# Reshaping a nanobody against a Bacteroidota RNA-binding protein

The target, an RNA-binding protein from Bacteroidota: MGAMSITDALKQVMESSGWKQRIHEIRLRRDWETIVGKTIARYTSELSLRSGRLTLGTSVAPLKQELHFAKDTIKANINEYYKETVVVEVIIR

The starting nanobody, numbered sequentially along its chain: QVQLVESGGGLVQAGGSLRLSCAASGYISDDNAVGWFRQAPGKEREGVAAMTLAIGKTLYADSVKGRFTISRDKGKNTVYLQMDSLKPEDTATYYCAAIKLLPGGGLNFHWGQGTQVTVSS

Modelled complex:
Amino acid sequence: MGAMSITDALKQVMESSGWKQRIHEIRLRRDWETIVGKTIARYTSELSLRSGRLTLGTSVAPLKQELHFAKDTIKANINEYYKETVVVEVIIR
Amino acid sequence: QVQLVESGGGLVQAGGSLRLSCAASGYISDDNAVGWFRQAPGKEREGVAAMTLAIGKTLYADSVKGRFTISRDKGKNTVYLQMDSLKPEDTATYYCAAIKLLPGGGLNFHWGQGTQVTVSS
């Protein structure tokens, strides 16, 4: 592999915006309980991340109100956990 | 830290097939890639095939395209390299690696110990 090695090609793929978006989603689902704790994780019915917009869903009405109140904290905790800006907006459903 | 163990190497005649396995001691996160690399005596280690686990994108060196196939069994925490139509020039020690993109944009490699593949003419 001359100037374009497997390593170079892999780096190009892994630095692409499409790959980064997908990896952020996967990491967040994997780490959700660690970041937000067992109670929130247990009752999270929807978790999606698209273009920095994190959508959190729950059918538990008191939790939904708590999530509205905690939006900025959740965003801050996620971005601190990953040491990069993963989430720019949190949407509660 | 994940430990990687390759197996499946051996001696095979030209035109034959081998399947290499790369077993991980723990879960390989989908934010990694896994690659197969090879090194013949006196030569630099070269990439042969790689797969991003998050999106399943596969990459192959031109010298092995159409002959080698990388695949994953997530349930067994194992990545495979199916090697068909083997040639004497494929003789090398084959290594698997878990590959992670670092925050600074470089790649970090976590190497296995290697398995020998010898293709006789």

All structures and binding effects described here were computed, not measured.

## Round 1

Two binder residues changed together: alanine 33 to tryptophan in CDR1 and leucine 101 to histidine in CDR3. Ala33 had touched the target's Leu10 and Met14, and Leu101 its Met14 and Glu15. Predicted affinity fell, and no reliable pose emerged. Tryptophan may have been too bulky, but neither swap was tested alone.

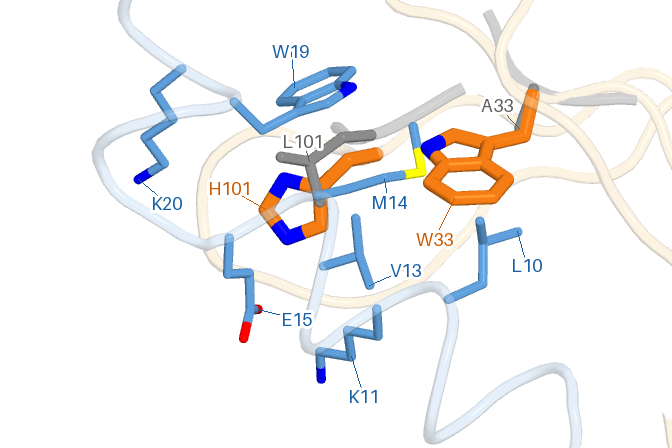
Trp33 and His101 overlaid on the earlier pose near target Leu10, Met14 and Glu15, with old side chains gray, new ones orange and target residues blue. Throughout, dashed lines are the polar contacts of just the one model drawn; a bond that most other predictions lack is treated as absent in the text.

## Round 2

In CDR1, serine 29 to asparagine replaced a hydrogen-bond partner of the target's Arg30. The modelled interaction was essentially unchanged, so the starting design remained the incumbent. Asn29 only grazed Arg30, while the binder's Ala54 picked up target Ile23, perhaps in compensation.

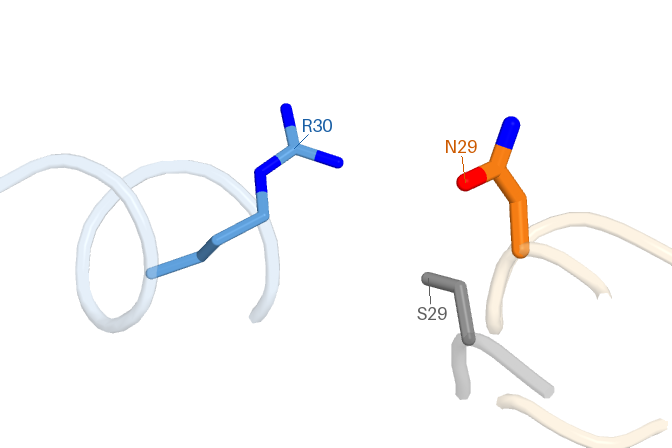
Serine 29 to asparagine, with target Arg30.

## Round 3

This round paired aspartate 31 to glutamate in CDR1 with lysine 57 to threonine in CDR2. Asp31 had touched the target's Ile23 and formed salt bridges with its Arg27 and Arg30; Lys57 had rested on its Val13.

Predicted affinity rose, and both swaps entered the incumbent. Glu31 kept those contacts and added packing against Arg27, plausibly through its extra methylene. Thr57 still met Val13, although the binder's Asp30 lost target Ile26.

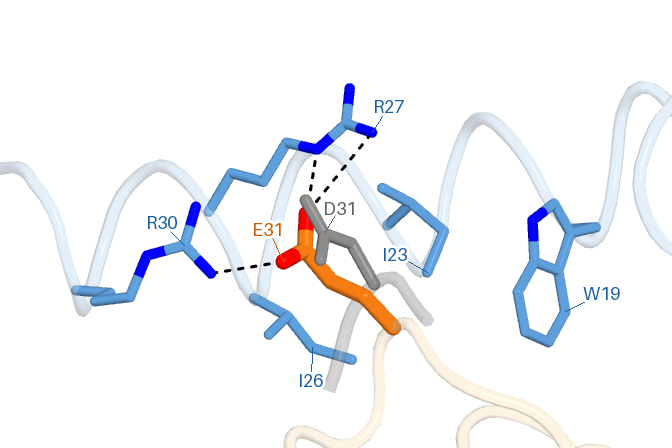
Aspartate 31 to glutamate, with target Ile23, Arg27 and Arg30.

## Round 4

Threonine 52 to tyrosine in CDR2 came with leucine 107 to valine in CDR3. The old residues had lain against the target's Trp19 and Lys11, respectively. A large predicted loss followed, with no dependable pose. The tyrosine ring may have lacked room, or the shorter valine may have fallen short of Lys11.

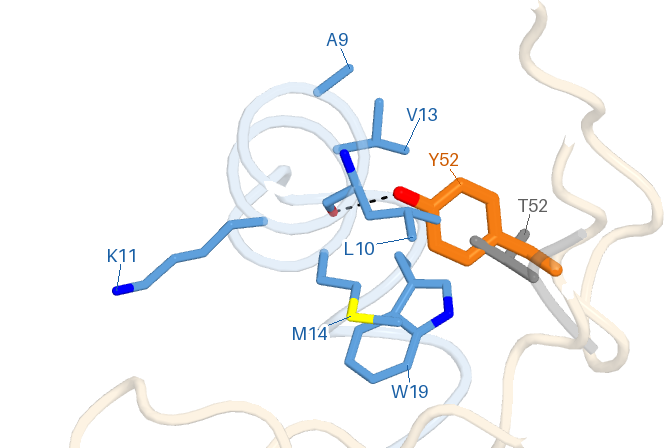
Threonine 52 to tyrosine, with target Val13, Met14 and Trp19.

## Round 5

Both swaps lay in CDR3: glycine 105 to aspartate and phenylalanine 109 to glutamine. Gly105 had skimmed the target's Lys11 and Glu15, and Phe109 its Thr7.

The modelled interaction got weaker. Asp105 made a backbone hydrogen bond with Lys11 but sat near Glu15, where like charges may have repelled. Gln109 stayed marginal, and the binder's Ala33 lost target Met14.

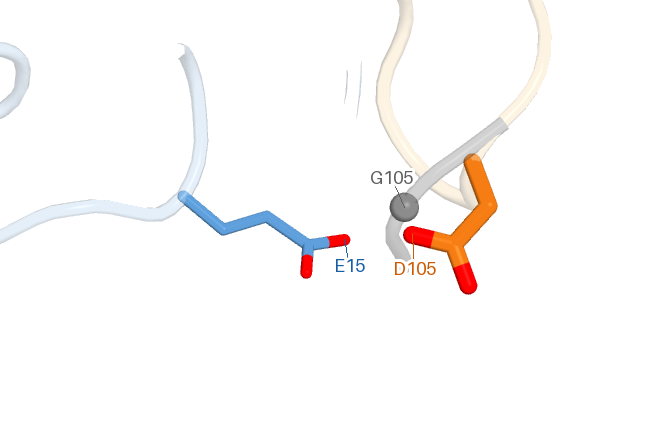
Glycine 105 to aspartate, with target Glu15.

## Round 6

Leucine 101 to lysine altered the CDR3 residue that lay against the target's Met14 and Glu15. This brought a predicted gain and a new incumbent.

Lys101 packed against target Met14 and Trp19 and hydrogen-bonded to the Met14 backbone, although the binder's Ala33 lost Met14. Lysine probably suited the site because it combines a long nonpolar stem with a hydrogen-bonding tip.

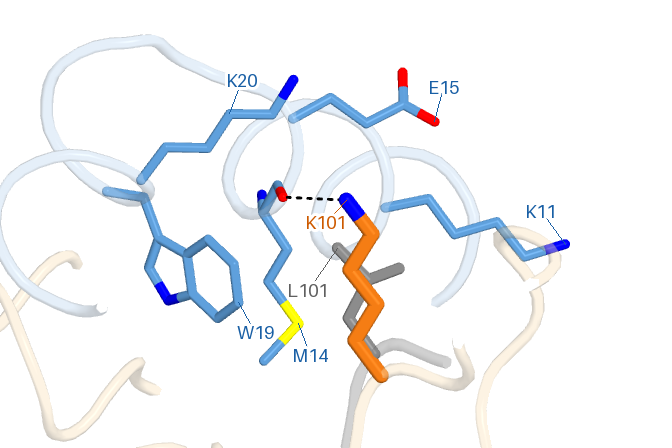
Leucine 101 to lysine, with target Met14, Glu15 and Trp19.

## Round 7

Next came threonine 57 to tyrosine and glycine 105 to alanine. Thr57 had touched the target's Val13, while Gly105 had brushed its Lys11. Predicted affinity fell sharply.

Tyr57 retained Val13, and Ala105 made only faint contact. The binder's Leu59 lost Val13, and its Lys101 gained packing on target Glu15 but lost the backbone hydrogen bond. The added bulk may have shifted the fit.

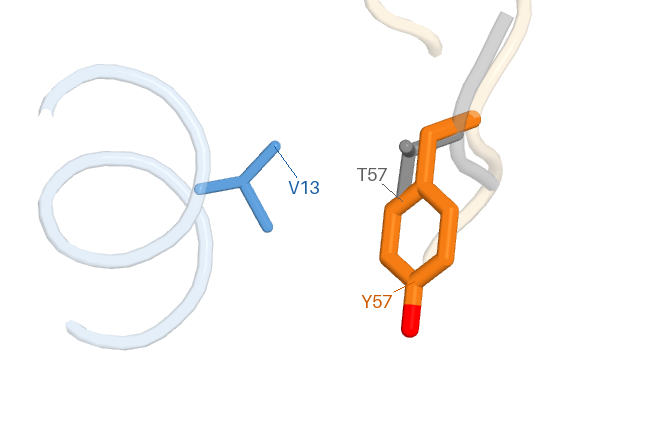
Threonine 57 to tyrosine, with target Val13.

## Round 8

Isoleucine 55 to tryptophan in CDR2 was combined with leucine 107 to glutamine. Ile55 had nestled against the target's Trp19 and Arg22, and Leu107 against its Lys11. The modelled interaction got much weaker, and no pose was trustworthy. Either the larger ring or the added polarity could have spoiled the packing.

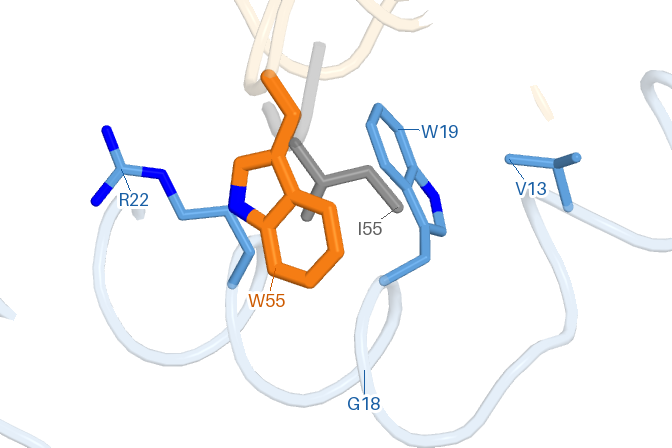
Isoleucine 55 to tryptophan, with target Trp19 and Arg22.

## Round 9

In CDR2, alanine 54 to isoleucine enlarged a residue touching the target's Arg22. The predicted loss was large.

Ile54 met target Ile23 and Ile26 instead. The binder's Thr57 and Leu59 both lost target Val13, and Lys101 again traded its hydrogen bond for packing on target Glu15. The larger side chain apparently levered the binder out of position.

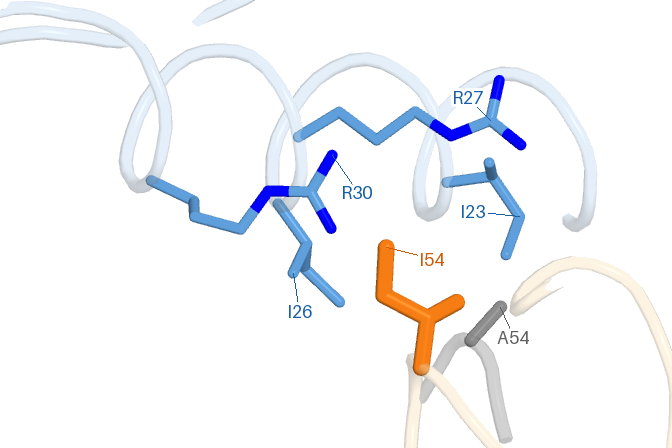
Alanine 54 to isoleucine, with the old binder overlaid on the new pose near target Ile23 and Ile26.

## Round 10

Threonine 52 to glutamine, made alone, changed a CDR2 contact with the target's Trp19. Predicted affinity dropped steeply, leaving no credible pose. Together with the tyrosine variant, this suggested a site with little room for long side chains.

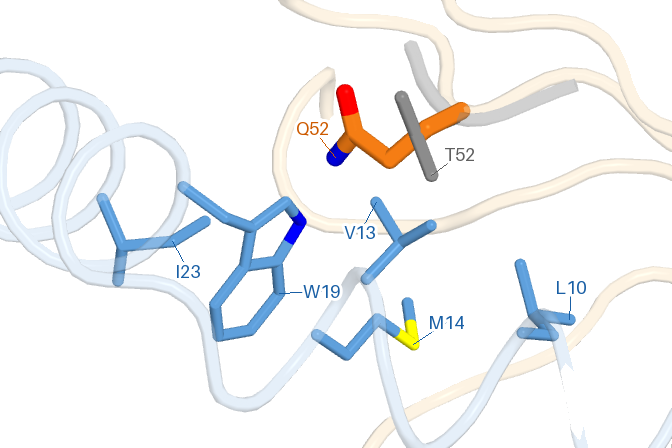
Threonine 52 to glutamine, overlaid on the earlier pose near target Val13, Met14 and Trp19.

## Round 11

Isoleucine 55 to threonine put a smaller, polar side chain where the binder had met the target's Trp19 and Arg22. The modelled interaction weakened greatly, and the pose became uncertain. Threonine kept isoleucine's branching but probably offered too little nonpolar surface.

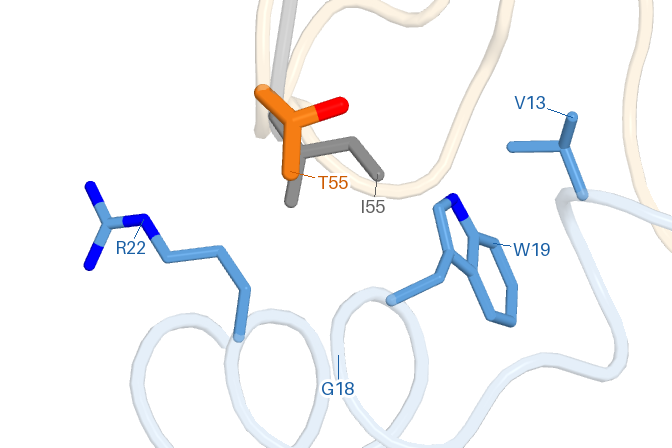
Isoleucine 55 to threonine, overlaid on the earlier pose near target Trp19 and Arg22.

## Round 12

The CDR3 swap isoleucine 99 to methionine concerned a contact with the target's Leu10. Predicted affinity held level, and the incumbent stayed. Met99 also touched Leu10, so either hydrophobic shape seemed adequate.

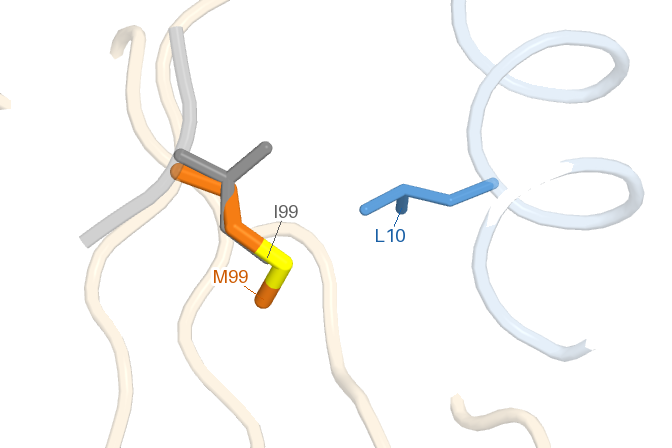
Isoleucine 99 to methionine, with target Leu10.

## Round 13

Isoleucine 55 to leucine accompanied glycine 105 to leucine. Ile55 had packed against the target's Trp19 and Arg22, and Gly105 had grazed its Lys11. The pair produced a large predicted loss.

Leu55 kept both partners and added target Gly18, while Leu105 found no lasting contact. Elsewhere, the binder's Glu31 lost its salt bridge to Arg30, Thr52 lost Trp19 and Thr57 lost Val13. Altered branching at 55 or lost flexibility at 105 might have displaced the loops.

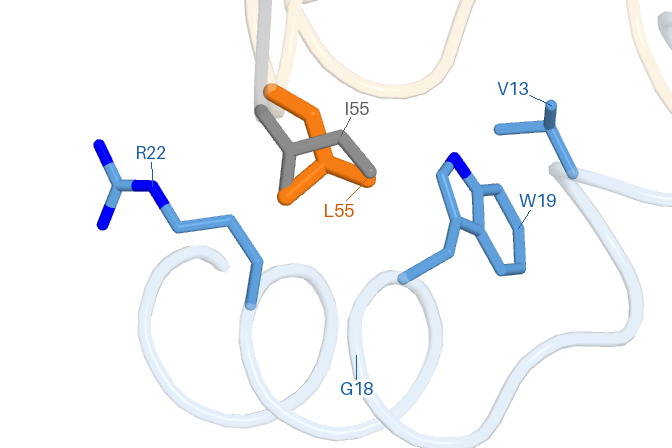
Isoleucine 55 to leucine, with target Gly18, Trp19 and Arg22.

## Round 14

Threonine 52 to valine was joined by glycine 106 to arginine in CDR3. Thr52 had touched the target's Trp19; Gly106 had no consistent partner. The modelled interaction got stronger, and both swaps passed into the incumbent.

Val52 packed against target Val13 and Met14. The binder's Ala33 moved from target Leu10 to Met14, and its Ala50 met Leu10. Replacing a hydroxyl with a methyl plausibly suited this cramped, nonpolar patch. Arg106 made no stable contact, but an indirect contribution could not be excluded.

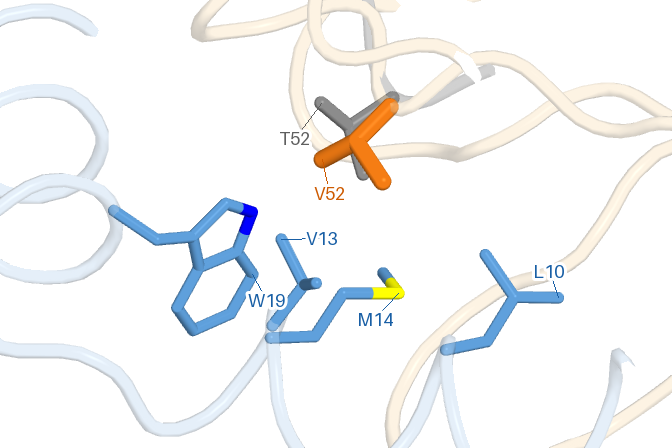
Threonine 52 to valine, with target Val13, Met14 and Trp19.

## Round 15

Glutamate 31 to aspartate restored the original residue where Glu31 had touched the target's Ile23 and bridged its Arg27 and Arg30. Predicted affinity fell. Asp31 lost both salt bridges and only skimmed target Met14, Trp19 and Ile23. Aspartate had reached the arginines in the starting design, so the extra length seemed to matter in this later fit.

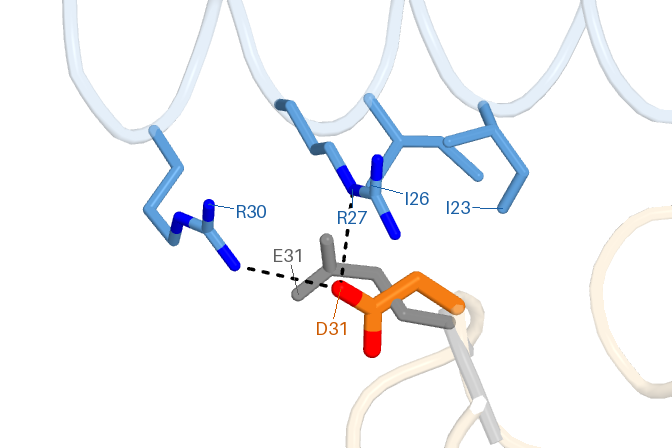
Glutamate 31 to aspartate, with target Ile23, Arg27 and Arg30.

## Round 16

CDR2 received valine 52 to arginine and leucine 59 to asparagine. Val52 had contacted the target's Val13 and Met14, and Leu59 its Ala9, Leu10 and Val13. The predicted loss was severe, with no convincing pose. Both swaps brought polar groups to a hydrophobic surface, and arginine probably crowded it too.

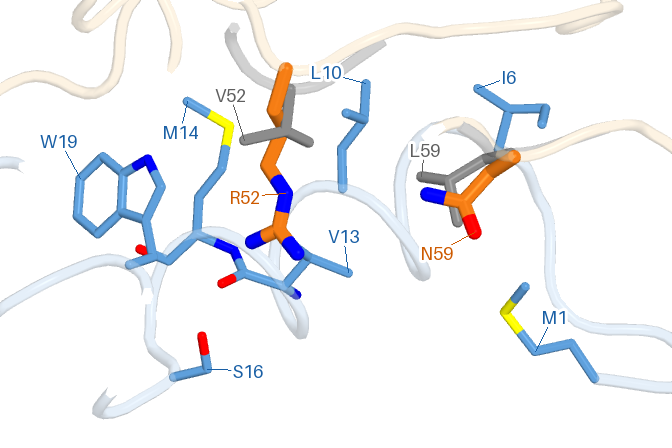
Arg52 and Asn59 overlaid on the earlier pose near target Leu10, Val13 and Met14.

## Round 17

Alanine 50 to tyrosine in CDR2 was paired with lysine 101 to valine. Ala50 had touched the target's Leu10. Lys101 had packed against its Met14, Glu15 and Trp19, hydrogen-bonding to the Met14 backbone and by now forming a salt bridge with Glu15.

The modelled interaction got weaker. Tyr50 packed against target Ile6, Thr7 and Leu10 and hydrogen-bonded to Thr7, while the binder's Leu59 gained Ile6. Val101 kept only the packing on Met14 and Trp19. Losing lysine's polar bonds may have outweighed the additions.

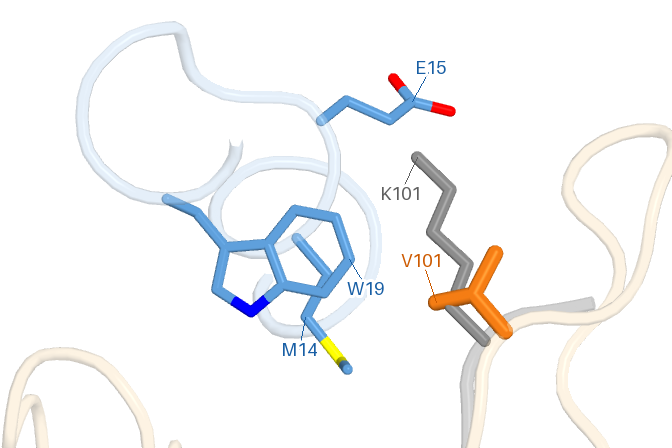
Lysine 101 to valine, with target Met14, Glu15 and Trp19.

## What this target wants from a binder

The best design came from round 14 and carried five swaps: Glu31, Val52, Thr57, Lys101 and Arg106. Its predicted affinity was far above the starting design's, with moderate confidence in the modelled interface.

Its sequence: QVQLVESGGGLVQAGGSLRLSCAASGYISDENAVGWFRQAPGKEREGVAAMVLAIGTTLYADSVKGRFTISRDKGKNTVYLQMDSLKPEDTATYYCAAIKKLPGGRLNFHWGQGTQVTVSS

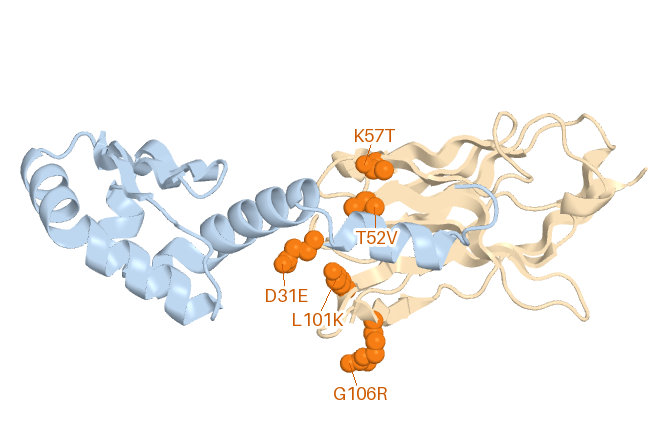
The final complex, with the target pale blue, the binder pale orange and side chains that differ from the start as orange spheres.

The predictions favored compact, mostly nonpolar side chains against the target's helical surface. Binder residues Ala33, Ala50, Val52, Thr57 and Leu59 covered target Leu10, Val13 and Met14, and Leu107 met Leu10 and Lys11. The binder's Ala54 and Ile55 lay against target Arg22, with Ile55 also on Trp19.

Long, charged side chains were favored at two binder sites: glutamate at 31 for the target's Arg27 and Arg30, and lysine at 101 for its Met14 backbone and Glu15.

The predictions argued against long side chains at binder position 52, added bulk at 54 and replacing Ile55. Variants altering Gly105 or Leu107 also fared badly, though always alongside another swap. Extra contacts were no advantage in the models when established ones were lost.